Engineer: The starting design is a 64-residue minibinder against lactoylglutathione lyase from Bacteroidaceae.

Target: MLNEILFHHVGYVVADIRLSAAQFAQLGYVAGEILYDEGLQVELCYLTKEGAPLVELVHQLQSGSLEASLLHANGVMPYHLAYEALGFDKACEELLAQGYERLFAPVQVGALQGIRICYFHHPDAGYIELIEKR

Starting design: SEAEEDRRYLNVWRNNSPEELLRGIDSSLRFYRSLREEGEISEENYEIIRRRLERYRAIVERSR

Backbone model:
């Protein structure tokens, strides 16, 4: 079993971060700064509410991405769960050992102070993100 | 509680300097003012959110 992972957020694919944040404001969420990461060509925005999981709004600018495909097929929807891992490399290796498919090599997110992330998929779990915990 | 709410928000940005966090909070305040002016949120919801963001800003200012 993975030790030292902590649930971080539910990820949402969105078409327009402003409009989605406005709808989540009706539900009591507060949006942080809308961030743009040039390396990943993605806009992201964290939403917080007491007693609720953190939500990450994700608008991927790249056509052909997973996010663009999900948005096209389903509209705005939750699509991944993310966990912080204190031992990031070990946690990634453990998911691979459990049969998860790694979607890409770990990347540093400049908009998030260079922390590393990686996405994984398993047919019985869907999409899981690991986030480096510093 | 307000303390738990504040901790959740601030923890998202724990890797940011106080200056970066203050700029982000101010960016969020401008964003919500824009939404209110465009009619995208109610006056009641705007005021609730503004008070929360102002509280976060005050906490960060005191910790500088």
């Amino acid at each position: 079993m993975l030790n030292e992972i902590l649930f971080h957020h539910v990820g949402y694919v969105v078409a327009d971060i402003r409009l989605s944040a406005a709808q989540f404001a009706q539900l009591g969420y507060v949006a942080g700064e809308i961030l743009y990461d040039e390396g990943l060509q993605v806009e992201l925005c964290y939403l917080t509410k007491e007693g609720a999981p953190l939500v990450e709004l994700v608008h991927q600018l790249q056509s052909g991405s997973l996010e663009a495909s999900l948005l096209h097929a389903n509209g705005v929807m939750p699509y991944h769960l993310a966990y912080e891992a204190l031992g990031f490399d070990k946690a990634c290796e453990e998911l691979l050992a459990q049969g998860y498919e790694r979607l890409f090599a770990p990347v540093q997110v400049g908009a998030l102070q260079g922390i590393r992330i990686c996405y994984f998929h398993h047919p019985d779990a869907g999409y899981i993100e690991l986030i480096e915990k510093r | 509680s307000e303390a738990e709410e504040d901790r959740r928000y601030l923890n998202v940005w724990r890797n940011n300097s106080p200056e970066e966090l203050l700029r982000g909070i101010d960016s969020s305040l401008r964003f919500y003012r824009s939404l209110r002016e465009e009619g995208e949120i109610s006056e009641e919801n705007y005021e609730i959110i503004r008070r929360r963001l102002e509280r976060y800003r005050a906490i960060v200012e005191r910790s500088r």

How does the binder sit?

Analyst: All structures and binding changes here come from computational prediction, not laboratory measurement. On the binder's first helix, Val12 and Trp13 rest against target Tyr46 and its neighbours. On the second, Ser28 and Tyr32 hydrogen-bond to the backbone of the target loop around Ala31, while Phe31, Leu35 and Glu38 meet the target helix carrying Arg18 and Ala22. On the third, Ile49 and Leu53 cover target Val30. This is our working design until a mutant betters it and takes its place.

Engineer: What does Ser1Tyr/Gly24His do?

Analyst: It is predicted to bind more weakly. Ser1, at the binder's tip, makes a backbone hydrogen bond to target Glu50, and Gly24 in the second helix grazes target Glu33. Both replacements add bulk, but the mutant cannot be placed reliably, so crowding is only a guess.

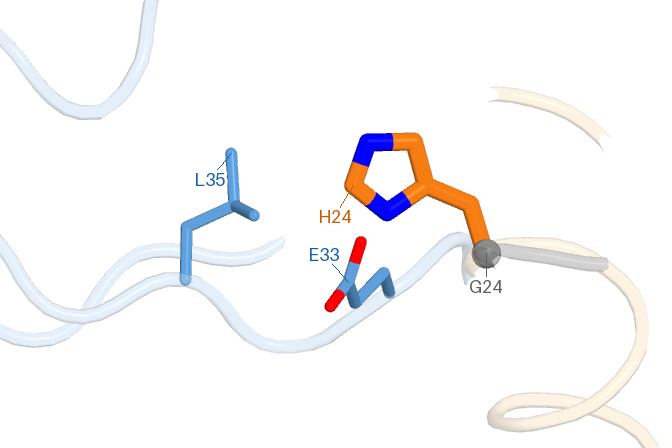
Gly24His, overlaid on the earlier pose near target Glu33 and Leu35, with the old side chain gray, the new one orange and target residues blue. Here and below, any dashes link polar atoms that lie close in one sampled model; the discussion ignores those that don't recur across predictions.

Engineer: And Glu2Lys/Trp13Phe, in the first helix?

Analyst: A predicted loss. Glu2 has no stable partner, whereas Trp13 lies against target Gly32, Leu35 and Tyr46. A smaller ring may cover that patch less well, though the mutant's pose is uncertain and the charge reversal could contribute.

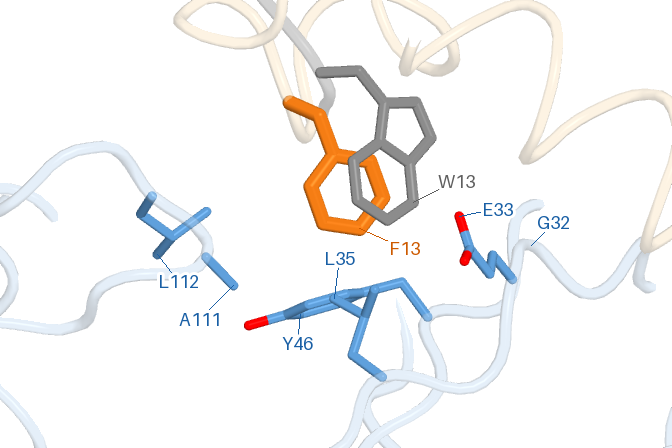
Trp13Phe beside target Gly32, Leu35 and Tyr46.

Engineer: What about Glu38Asp, in the second helix?

Analyst: The modelled interface is essentially unchanged, so Glu38 stays. Aspartate is one carbon shorter but still forms the salt bridge with target Arg18, suggesting that charge matters more here than reach.

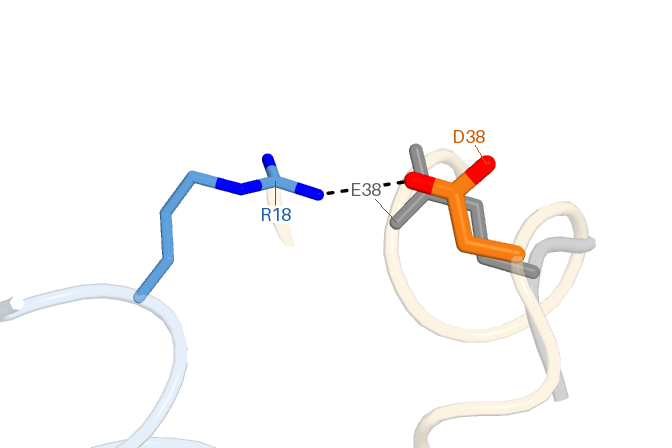
Glu38Asp beside target Arg18.

Engineer: How does Val12Ile/Ser34Gly fare?

Analyst: It is expected to hurt. Val12 nestles against target Tyr46 and Leu54, and Ser34 only brushes target Arg18. Isoleucine might crowd its site, or flexible glycine might loosen the second helix; there is no dependable pose to tell which.

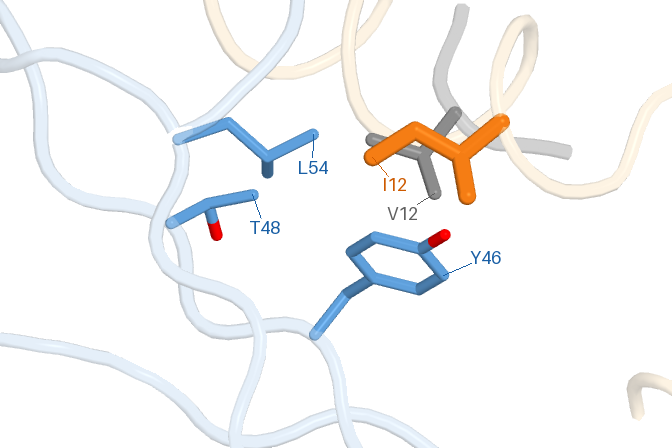
Val12Ile among target Tyr46, Thr48 and Leu54.

Engineer: What happens with Asn45Ile, in the third helix?

Analyst: The modelled interface improves greatly. Asparagine hardly reaches target Ala25 and Gln26, while isoleucine settles against Ala25. A hydrocarbon side chain probably suits alanine's methyl group better than an amide that prefers water. This becomes the working design.

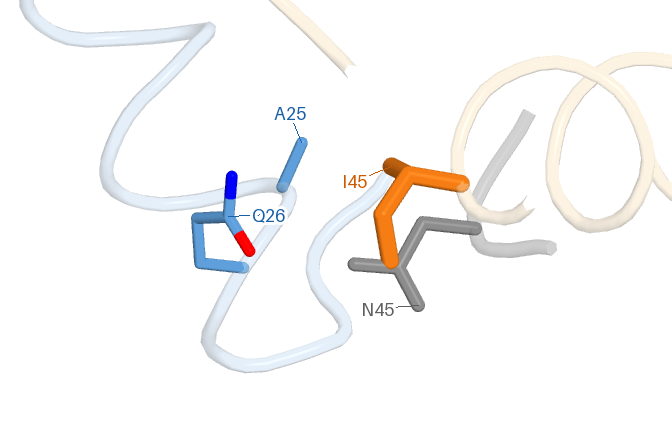
Asn45Ile beside target Ala25 and Gln26.

Engineer: And Asp6Thr/Arg8Gln, in the first helix?

Analyst: A large predicted gain, and both are carried forward. Arg8 hydrogen-bonds to the backbone of target Ala52; Gln8 bonds to the backbone of Lys49 and Gly51 as well. Its amide can both donate and accept, which suits an exposed loop. Binder Glu5 also rests on target Glu50 without the earlier close approach of negative charges. Position 6 has no lasting contact either way, but the credit cannot be divided.

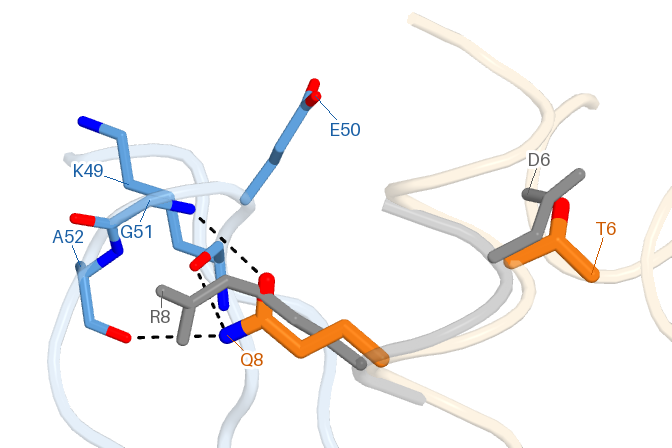
Asp6Thr/Arg8Gln with the target loop from Lys49 to Ala52.

Engineer: What of Arg14Glu/Glu40Lys, in the binder's loops?

Analyst: It is predicted to bind far more weakly. Arg14 forms a salt bridge with target Glu84, despite target Lys133 nearby, and Glu40 leans on target Leu19. No trustworthy pose emerges. Glu14 might be repelled by Glu84, and Lys40 by target Arg18, so either reversal could be responsible.

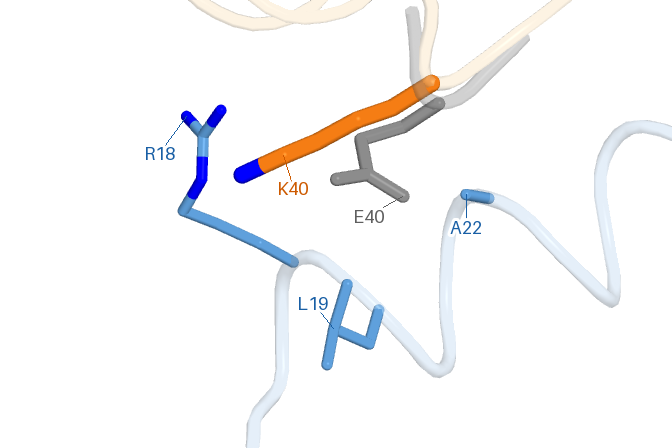
Glu40Lys, overlaid on the earlier pose near target Arg18, Leu19 and Ala22.

Engineer: How about Glu40Leu/Ile59Ala?

Analyst: The pair is expected to help, and joins the working design. Leu40 touches target Leu19 as glutamate did, but offers a nonpolar partner, plausibly a better match. Position 59 in the third helix makes no consistent contact before or after, though an indirect contribution remains possible.

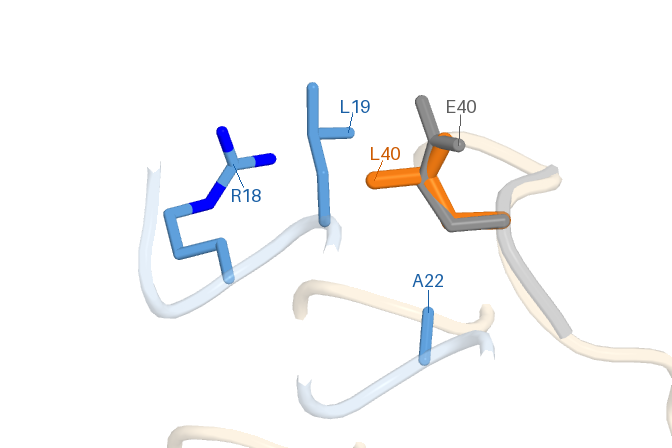
Glu40Leu near target Arg18, Leu19 and Ala22.

Engineer: What does Gln8Arg/Ile45Ala give?

Analyst: The modelled interface deteriorates sharply. Arg8 bonds to the backbone of target Lys49 and Ala52, but gives up glutamine's bond to Gly51 and its packing against Glu50. Ala45 loses the contact with target Ala25, presumably being too short. Both sites may share the cost.

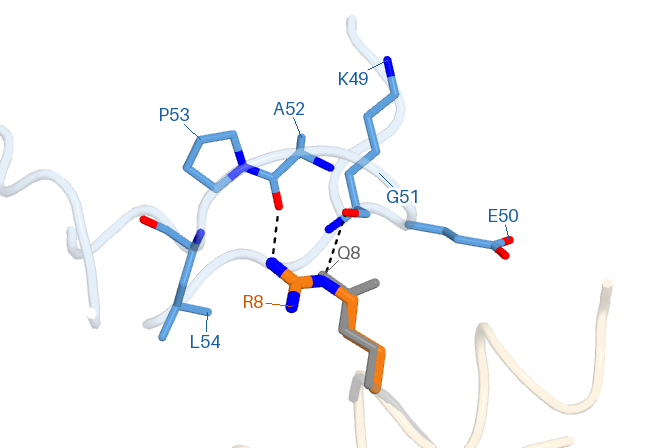
Gln8Arg beside target residues Lys49 to Leu54.

Engineer: And Gln8Asn/Tyr9Trp?

Analyst: This mutant is predicted to bind more weakly. The shorter Asn8 still touches target Glu50 but loses the backbone hydrogen bonds. Tyr9 rests on target Gly32, whereas Trp9 merely skims target Thr48. Binder Val12 shifts from target Tyr46 and Leu54 to Thr48, and binder Ser1 loses its bond to Glu50, suggesting that the pair unseats the first helix.

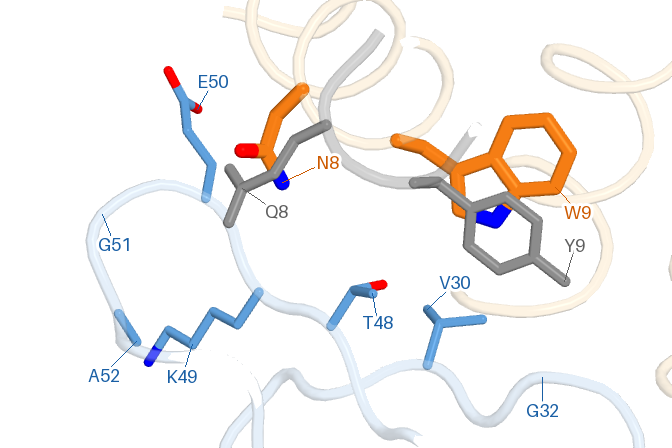
Gln8Asn/Tyr9Trp near target Gly32, Thr48 and Glu50.

Engineer: What comes of Leu35Met/Leu40Phe in the binder?

Analyst: A predicted loss. Leu35, in the second helix, spans target Arg18 and Ala22, while Met35 here keeps only Arg18. Phe40 remains against target Leu19. The bulkier ring might disturb the neighbouring packing, but this pair alone cannot assign the blame.

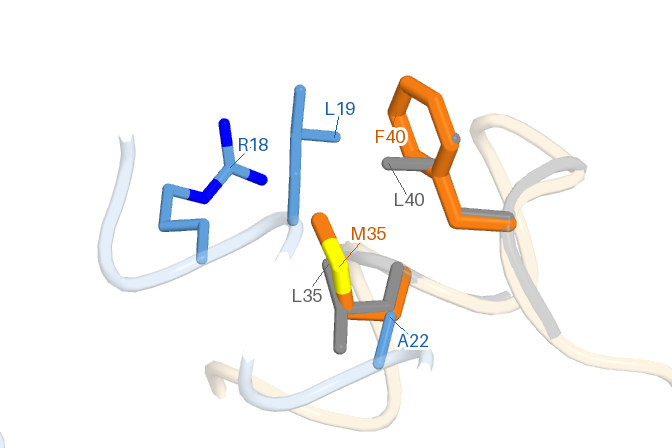
Leu35Met/Leu40Phe beside target Arg18, Leu19 and Ala22.

Engineer: What about Tyr32Gly, in the second helix?

Analyst: It is expected to hurt badly. Tyrosine both lies against target Ala31 and hydrogen-bonds to its backbone; glycine does neither. Binder Ser27, Ser28 and Phe31 pick up new packing, but binder Tyr9 and Trp13 lose touch with target Gly32, and Ser28 loses its hydrogen bond there. Tyrosine seems to anchor this region, and glycine may also destabilize the helix.

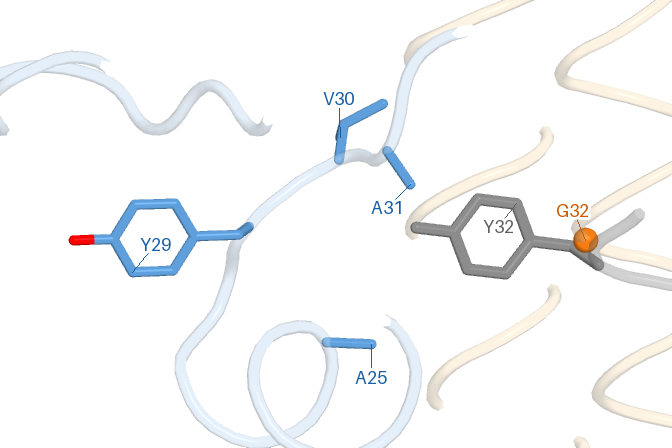
Tyr32Gly near target Ala25, Tyr29, Val30 and Ala31.

Engineer: How does Glu38Ala/Arg52Leu do?

Analyst: The predicted loss is large. Alanine cannot make Glu38's salt bridge with target Arg18, and leucine's side chain cannot replace the hydrogen bond from Arg52, in the third helix, to the backbone of target Gly28. The mutant's placement is uncertain, as is each replacement's share.

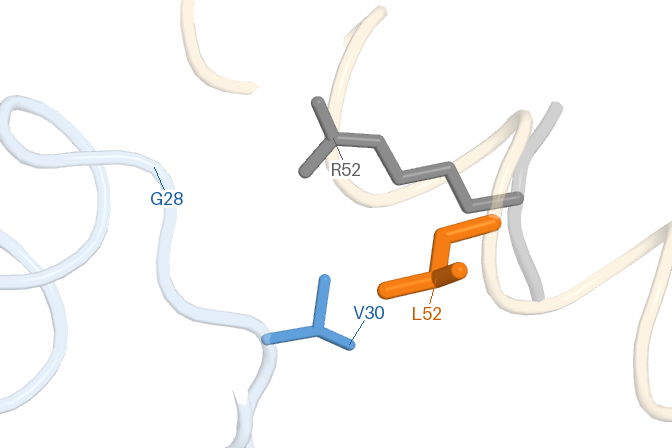
Arg52Leu, overlaid on the earlier pose near target Gly28 and Val30.

Engineer: And Gln8Met?

Analyst: Predicted binding holds steady, and Gln8 stays. Methionine gives up the backbone hydrogen bonds and lies against target Lys49 instead. Those bonds therefore appear replaceable by packing. A fairly long, uncharged side chain may be what counts, which would also fit the mutants carrying arginine or asparagine.

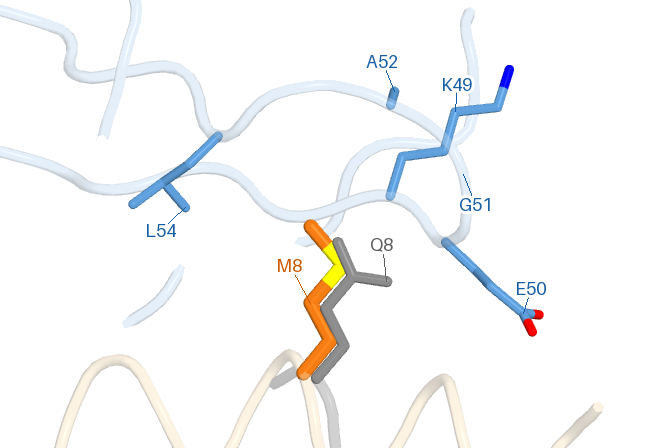
Gln8Met beside target Lys49, Glu50, Gly51 and Ala52.

Engineer: What does binder Leu35Met do alone?

Analyst: It makes no appreciable difference to the prediction, so leucine remains. Methionine now reaches both target Arg18 and Ala22, as leucine does. That points to Phe40, alone or combined with methionine, as the source of the loss in Leu35Met/Leu40Phe.

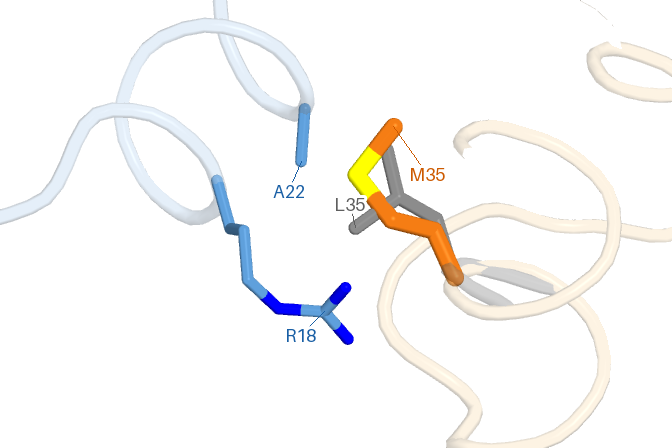
Leu35Met beside target Arg18 and Ala22.

Engineer: What about Glu5Lys/Glu38Lys?

Analyst: The modelled interface deteriorates severely, leaving no credible pose. In the working design, Glu5 touches target Glu50 and Glu38 pairs with target Arg18. Lys38 would turn that attraction into repulsion, a likely cause, although Lys5 cannot be cleared.

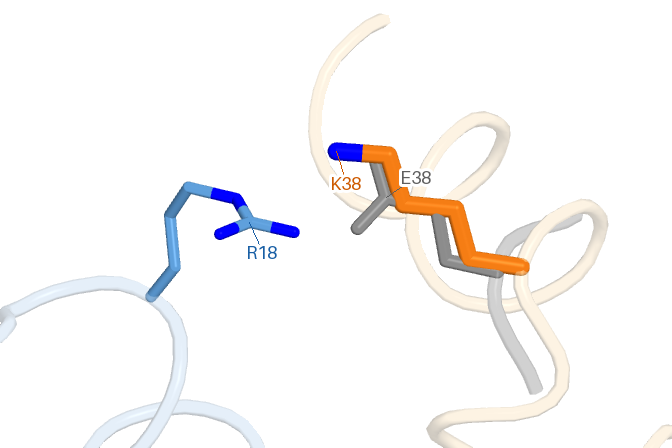
Glu38Lys, overlaid on the earlier pose near target Arg18.

Engineer: And Glu4Asp, in the first helix?

Analyst: The prediction is about level, and Glu4 is kept. Either acid sits close to target Glu50, so shortening the side chain leaves the like charges together.

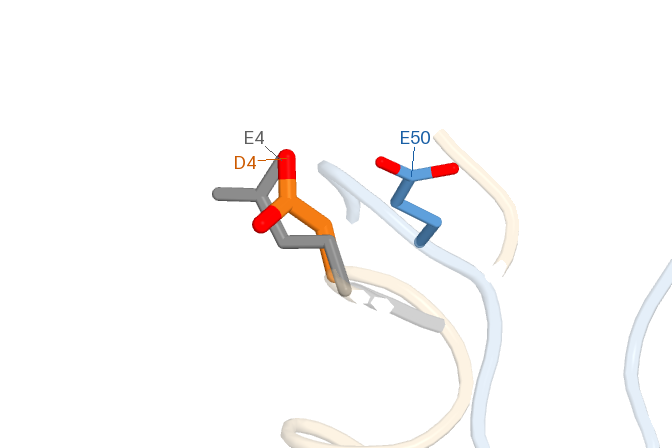
Glu4Asp beside target Glu50.

Engineer: How does Glu20Arg/Ile41Val fare?

Analyst: It is expected neither to help nor to hurt, and is not adopted. In the second helix, Glu20 has no regular partner, while Arg20 forms a salt bridge with target Glu33. In the loop, Val41 preserves isoleucine's contact with target Ala22. The contacts do not explain why the added bridge brings no net gain.

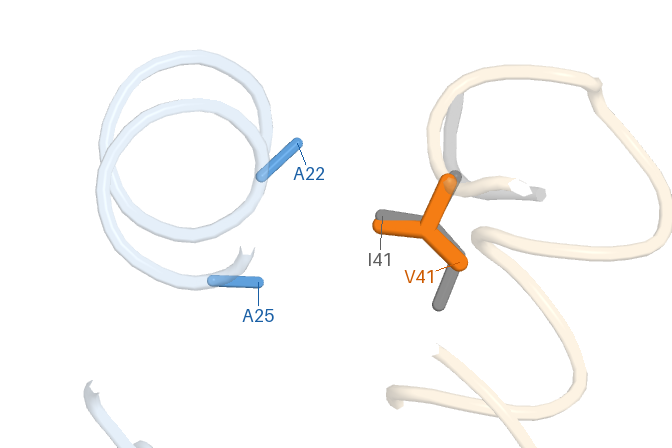
Ile41Val near target Ala22 and Ala25.

Engineer: Which design is best overall?

Analyst: The one carrying Asp6Thr/Arg8Gln/Glu40Leu/Asn45Ile/Ile59Ala. It has a confidently modelled interface and is predicted to bind far more tightly than the start.

Its sequence: SEAEETRQYLNVWRNNSPEELLRGIDSSLRFYRSLREEGLISEEIYEIIRRRLERYRAAVERSR

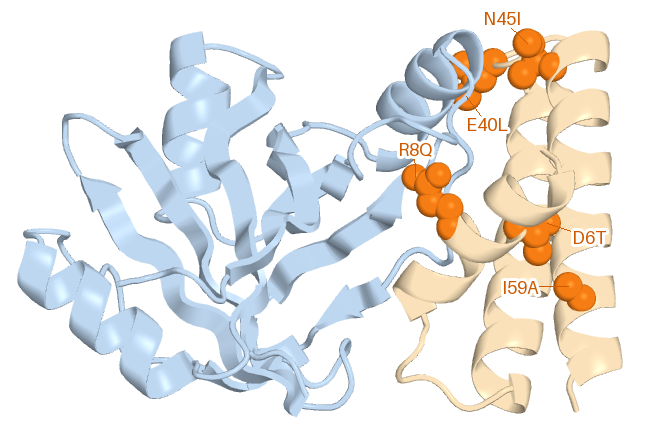
The whole final complex, with the target pale blue, the binder pale orange and side chains that differ from the start as orange spheres.

Engineer: So what does this target want from a binder?

Analyst: The predictions favor medium-sized aliphatic side chains along the target's helix: Ile45 against Ala25, the clearest single gain, Leu40 against Ala22's neighbour on that helix, Leu19, and leucine or methionine at binder position 35. Position 41 appears to accept isoleucine or valine.

At the target's loops, they favor binder Tyr32 on Ala31, and glutamine or methionine at position 8 beside Lys49. Position 38 does equally well with either acid facing target Arg18. Binder Tyr9, Val12, Trp13, Arg14 and Arg52 look worth keeping, though that evidence comes from paired replacements. Binder Ser28, Phe31, Ile49 and Leu53 also carry contacts, but no mutant tests them.

The predictions argue against stripping the side chain from position 32. Less certainly, they disfavor reversing the charges at 14 and 38, alanine at 45, arginine or asparagine at 8, and phenylalanine at 40. An extra hydrogen bond or salt bridge does not guarantee a predicted gain; matching each patch in size and polarity seems the better guide.